Side-chain swaps in a minibinder against a Brassica F-box protein

Target, a Brassica F-box domain-containing protein (possibly just one domain of it): MVLSCLARVSRSEHASLSLVSKRHRSLLTTPELYKFRTLLGCTENLIHLCLRIPPDPNPGWFTLSLKPLDRRLVPVRSSFSQPLDAASMVAHGCGIYVMGGRIGGRASSSVMFLDCRSHIMA

Starting design, a 69-residue minibinder: GRITFRLHRRYARAVIAAAESRGWRPISRAQDGENVTLTFEKDEPDPSDAIAILLEASGKDARPFVLNQ

Modelled complex:
């Protein structure tokens, strides 16, 4: 698929495309795609939410579209399996830094970054 | 007005409870595999109600961020 065509696909469809095609998942992680989205005027406001919704005991990342007809709560693929109580979270640039918090009741010194374009977490 | 969520079925009970506590009445539930589509109705909805429902379902740990990409 040509990157310019993929750039026009709504962010709300990116999770589905990533699950059904390894090729699309790879293309959706390229910075060039998001450059094309900006050039084509296809960027979207997308809410990223860190939520702990029962019955899940641990938080996860989700996206929520603000479009009136497209309010889907889509999970971000995440390896979080631990509480993030008291973690500091700061949006900066293309993503969200997650710092500190508690793991097993102990303070953590880890820093993680969620790339809100590709949803890769490191 | 109406609000519709599509989410994993495991979250439906918590989201329904949060919506009801905020004055939203559930009017339909449709299941598609592991996901459900929940529709709620309220006479005078607040523009922020979609986010507010999710924050209440999550409790004190919820953190929203808006990014444009």

All structures and binding outcomes here were predicted by a model, not measured.

The site centred on the target's strands, with hydrophobic residues such as I47, L49, W61, L73 and I96. A target loop from R52 to D56 added charged groups. The binder paired its first and last strands with the target's backbone and set two helices against the surface.

Each variant was built on the baseline, the best design up to that point, and compared with it. Residues belong to the binder unless labelled as the target's.

1. The swap F65L changed a last-strand residue that paired its backbone with target H48 and nestled among target W61, M89, A91 and I96. The modeled complex suggested that it loosened binding, and the baseline stayed. Leucine kept the backbone bond but lost target W61, probably because it filled this hydrophobic pocket less fully than an aromatic ring.

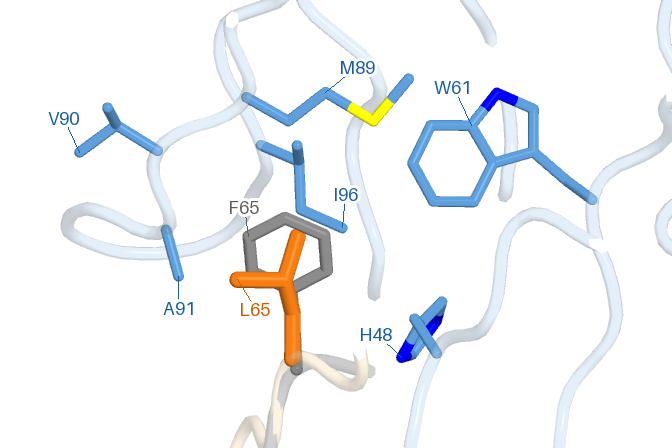
F65L beside target H48, W61, M89, A91 and I96, with the old side chain gray, the new one orange and target residues blue. The close-ups each come from a single predicted structure, whose polar contacts are dashed; the text counts only contacts that most of the models share.

2. Q69T altered the C-terminal residue, which lay against target C94, C116 and R117 and hydrogen-bonded to the backbone of target C94 and R117. Predicted affinity turned out higher, and this variant became the baseline. Threonine gave up those bonds, kept its backbone links to target R37 and E44, and gained a hydrogen bond to target R11. A short, less flexible polar side chain may have suited this spot.

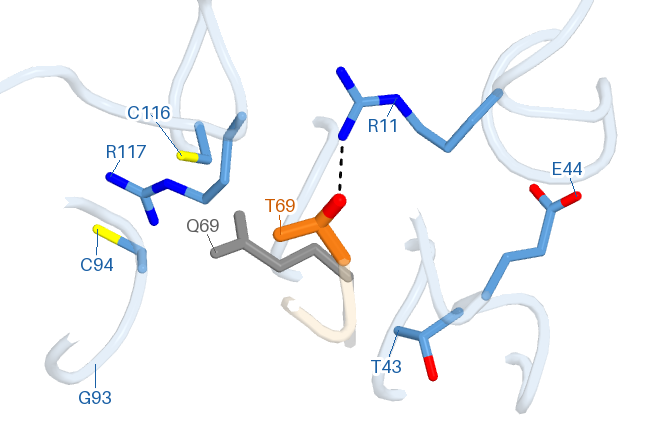
Q69T near target R11, E44, C94, C116 and R117.

3. I51M came with R63V. I51, in the second helix, touched target I47, L49 and L64, while loop residue R63 bonded to the backbone of target C50, L84 and A87 and rested on target M89. Under this variant, the interaction was predicted to be disfavoured, so neither swap was kept. Methionine lost target L64, and valine only grazed the target. Either loss could have been responsible.

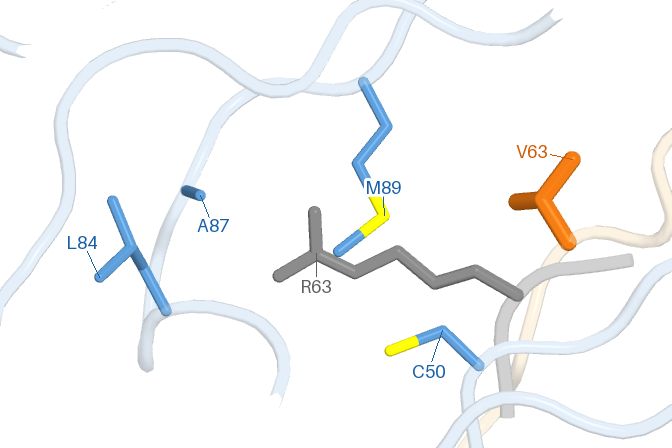
R63V with target C50, L84, A87 and M89.

4. T4Y changed a first-strand residue whose backbone paired with target R71 and L73. In silico, affinity was about the same, and the baseline stayed. Tyrosine preserved the pairing and leaned on target R72, a contact that apparently added little.

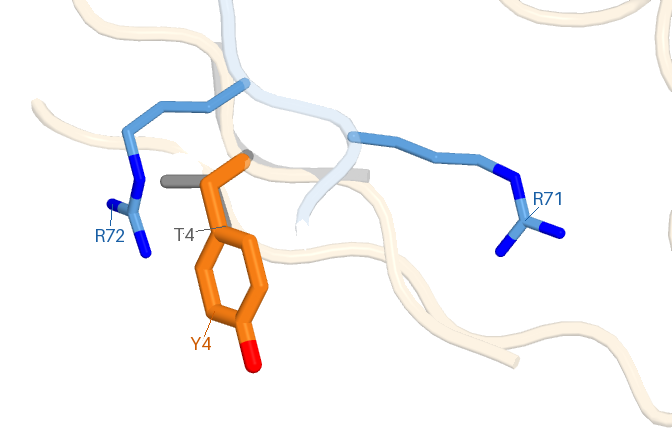
T4Y beside target R71 and R72.

5. I51Y and S58L came together. I51 sat against target I47, L49 and L64, and S58, in the loop after the second helix, only brushed target residues L51 to P54. Predicted binding was far weaker, and both swaps were dropped. The model could not place the binder confidently, leaving no contacts to interpret. Both replacements were bulkier, so crowding at either site was plausible.

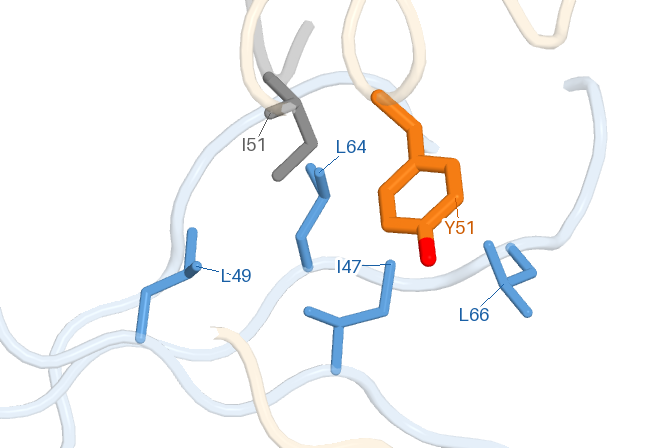
I51Y with target I47, L49, L64 and L66.

6. T4V returned to the threonine paired with target R71 and L73. Engineered into the baseline, it left predicted binding roughly unchanged and was not adopted. Valine, similar in shape but without a hydroxyl, kept the backbone bonds, suggesting that the hydroxyl was dispensable.

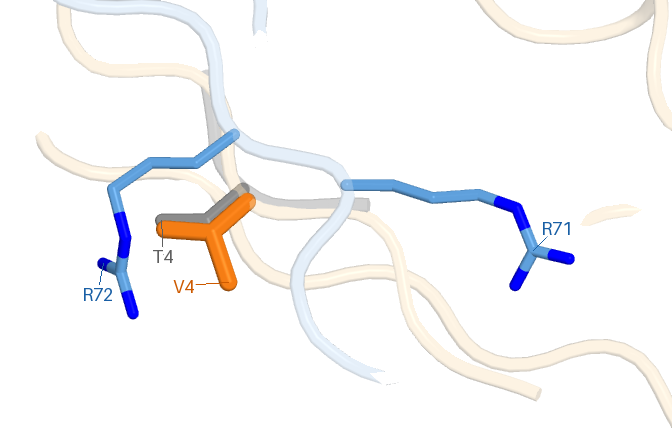
T4V beside target R71 and R72.

7. P47Q replaced a loop proline that lightly touched target R71. The modeled complex suggested little change in binding, so the baseline stood. Glutamine made equally faint contact, as might be expected at the rim of an interface.

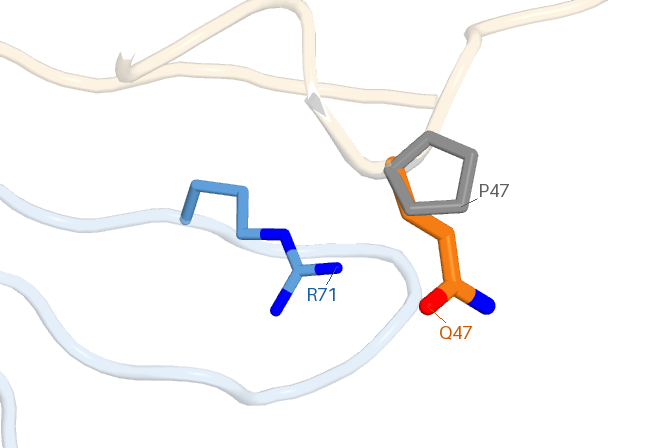
P47Q near target R71.

8. F5S was paired with S58T. F5, in the first strand, rested on target L73, and S58 skirted the target's L51 to P54 stretch. Predicted affinity turned out far lower, and the pair was discarded. S5 lost target L73, and T58 made no consistent contact. The backbone bond from R6 to target L73 also vanished, as did the bonds from R10 and Y11 to target D56. This suggested a shifted binder, though either swap could have caused it.

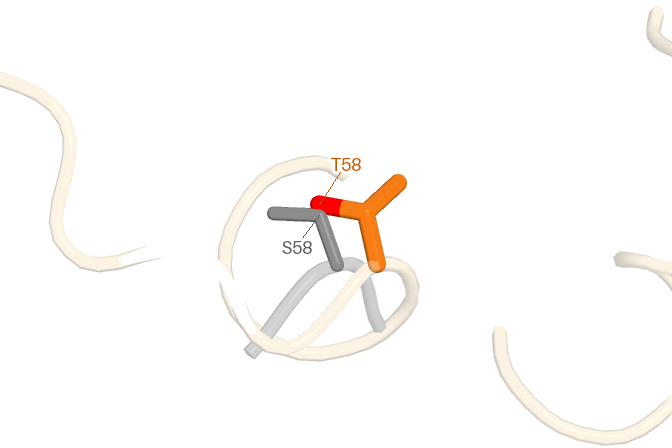
S58T with the old binder laid onto the new pose and no target residue close enough to draw.

9. P64Q accompanied T69Y. Loop residue P64 touched target L49, and T69 hydrogen-bonded to target R11. Under this variant, the modeled interaction was disfavoured, and the baseline stayed. Q64 still touched target L49. Y69 spread across target R11, Y34, L46 and C116, trading the bond to target R11 for bonds to target H48 and the C116 backbone. The wider contact did not explain the decline, which might have reflected that trade or the loss of proline's rigidity.

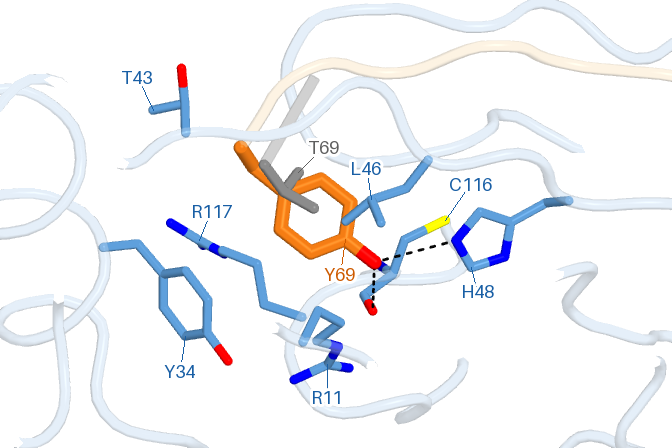
T69Y among target R11, Y34, L46, H48, C116 and R117.

10. A50W and A57V changed the second helix, where A50 touched target L64 and R71, and A57 grazed target I53 and P54. In silico, affinity fell sharply, and neither was kept. Tryptophan also reached target I47 and valine settled on target I53, while F65 lost target A91. One or both larger side chains may have kept the helix from seating closely.

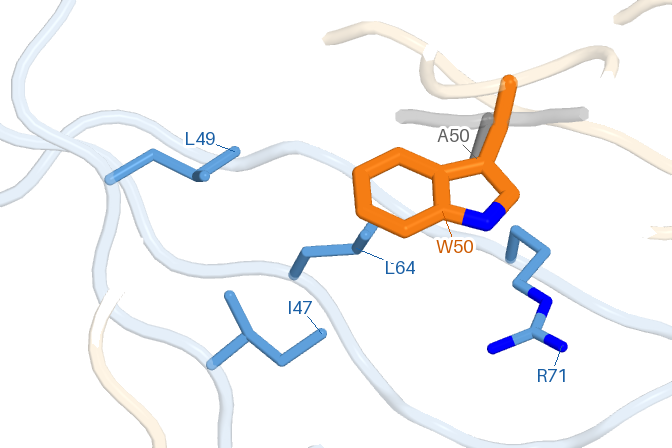
A50W with target I47, L49, L64 and R71.

11. R6I changed a first-strand residue that paired with target L73 and lay against target V74 and P75. Predicted binding was about the same, so arginine stayed. Isoleucine reproduced these contacts, implying that the positive charge mattered little here.

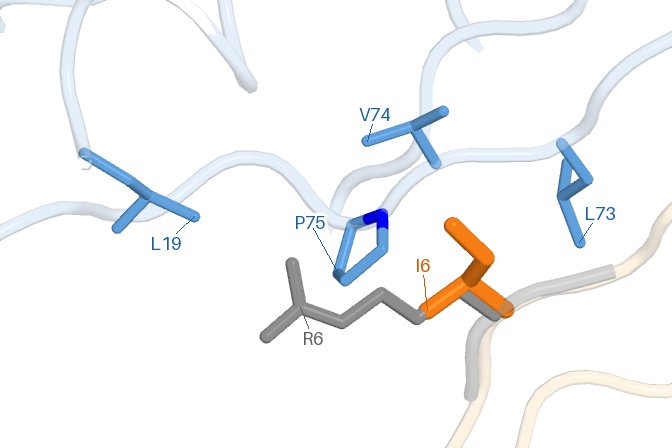
R6I near target L73, V74 and P75.

12. T4I again replaced the threonine whose backbone bonded to target R71 and L73. Engineered into the baseline, it roughly preserved predicted binding and was not carried forward. Isoleucine kept the pairing and touched target R72. With tyrosine and valine also tolerated, this position seemed to work through its backbone.

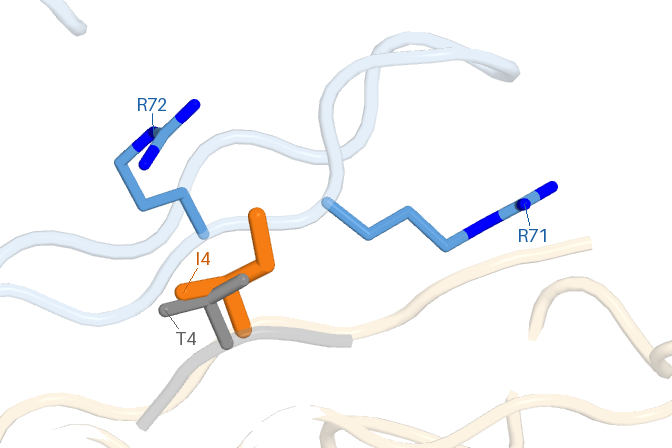
T4I beside target R71 and R72.

13. Y11F removed the hydroxyl from a first-helix residue that touched target I53 and hydrogen-bonded to target D56. The modeled complex suggested much looser binding, and tyrosine was retained. Phenylalanine still met target I53, but the hydrogen bond was gone, along with the salt bridge from neighbouring R10 to target D56. The hydroxyl probably held that aspartate where both binder residues could engage it.

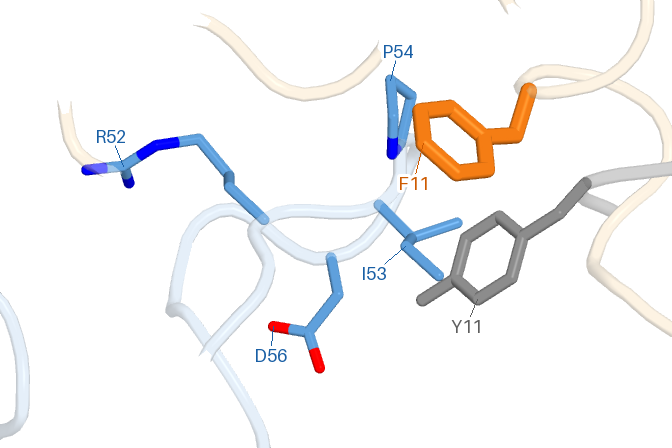
Y11F with target R52, I53, P54 and D56.

14. S58R came with N68S. S58 lay just within reach of target L51 to P54, and N68, in the last strand, hydrogen-bonded to target T43 and N45. Predicted affinity turned out far lower, leaving the baseline in place. No reliable pose emerged. Arginine might have been crowded or repelled near target R52, or serine too short to replace asparagine's bonds.

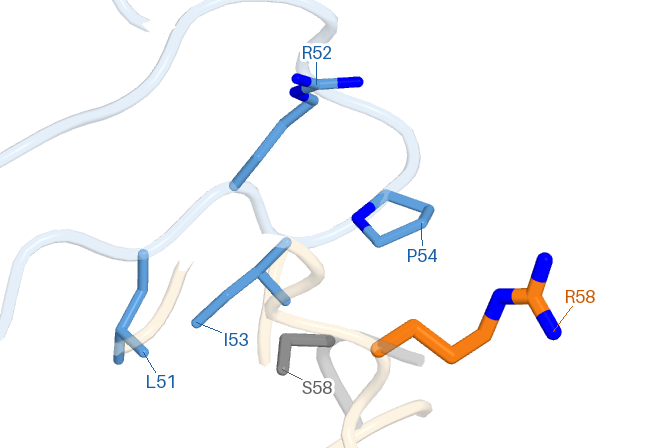
S58R with target L51, R52, I53 and P54.

15. F65L was combined with T69V. F65 occupied the pocket of target W61, M89, A91 and I96, and T69 bonded to target R11. Under this variant, the interaction was computed to be disfavoured, and both swaps were dropped. This time leucine kept target W61 but lost target M89, again covering less of the pocket. Valine touched target L46 and C116 but lacked a hydroxyl for target R11. Because F65L had already fared worse alone, valine's share was uncertain.

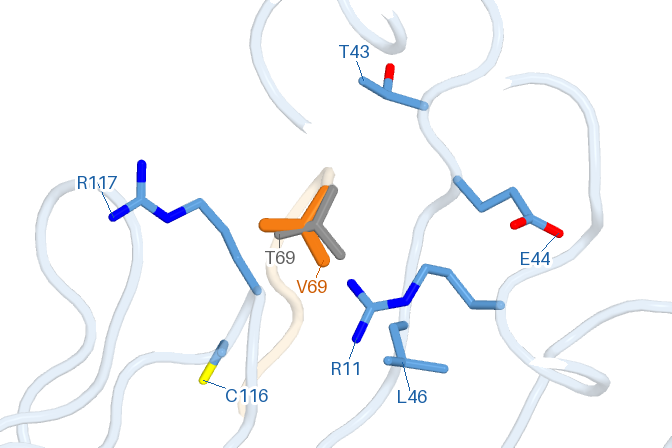
T69V near target R11, E44, L46, C116 and R117.

16. E56A and G59D changed a second-helix residue and a nearby loop residue, neither in regular contact with the target. In silico, affinity rose, and this variant became the baseline. A56 still made no lasting contact. D59 formed a salt bridge and a backbone hydrogen bond with target R52 and touched target P54, while K60 also came to rest on target R52. Charge pairing was the likeliest explanation, although neither swap was tested alone.

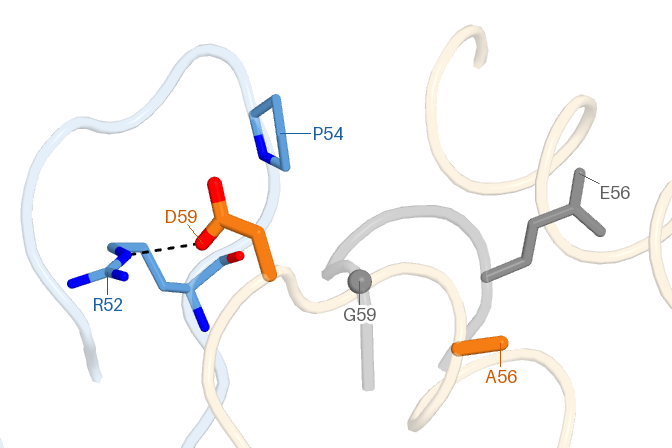
G59D and E56A with target R52 and P54.

17. S58V changed a serine that, in the new baseline, touched target L51 and hydrogen-bonded to the backbone of target R52. Predicted binding was far weaker, so serine stayed. The model found no trustworthy placement for the binder. Every variant altering position 58 had fared much worse, and this one isolated the position. Since even the threonine variant had suffered, small size probably mattered, not just the hydroxyl.

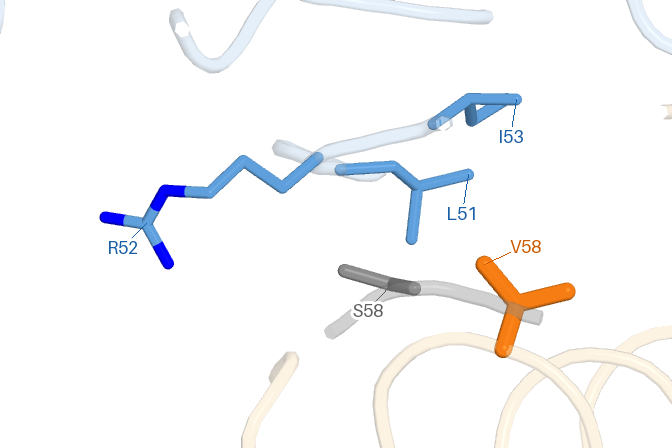
S58V with target L51, R52 and I53.

The best design came from variant 16 and carried E56A, G59D and Q69T. Its modeled interface was confident, and it was predicted to bind far better than the starting design.

Final sequence: GRITFRLHRRYARAVIAAAESRGWRPISRAQDGENVTLTFEKDEPDPSDAIAILLAASDKDARPFVLNT

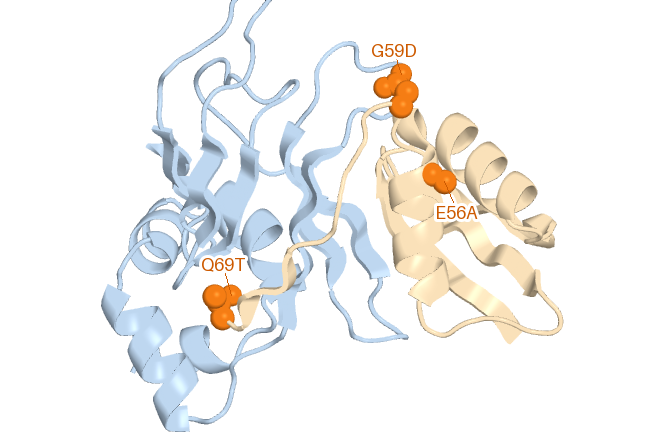
The whole final complex, with the target pale blue, the binder pale orange and side chains that differ from the start as orange spheres.

Against this target, the predictions favoured backbone pairing through the binder's first and last strands, with an aromatic F65 in the pocket around target W61 and M89. I51, L54 and L67 supplied further hydrophobic contact. The target's loop was best met by polar partners: the Y11 hydroxyl and R10 at target D56, a small S58 at the backbone of target R52 and, as tested alongside E56A, an acidic D59 at its side chain. The C-terminus did best with a short, polar T69 reaching target R11.

The predictions argued against removing the Y11 hydroxyl, shrinking F65 or enlarging S58. Paired swaps also cautioned, less conclusively, against adding bulk at 50, 51 and 57 or shortening F5, R63 and N68. Positions 4, 6 and 47 tolerated the swaps tried but gained nothing. Extra contact alone did not raise predicted affinity, and both improvements came with a new, well-placed polar bond.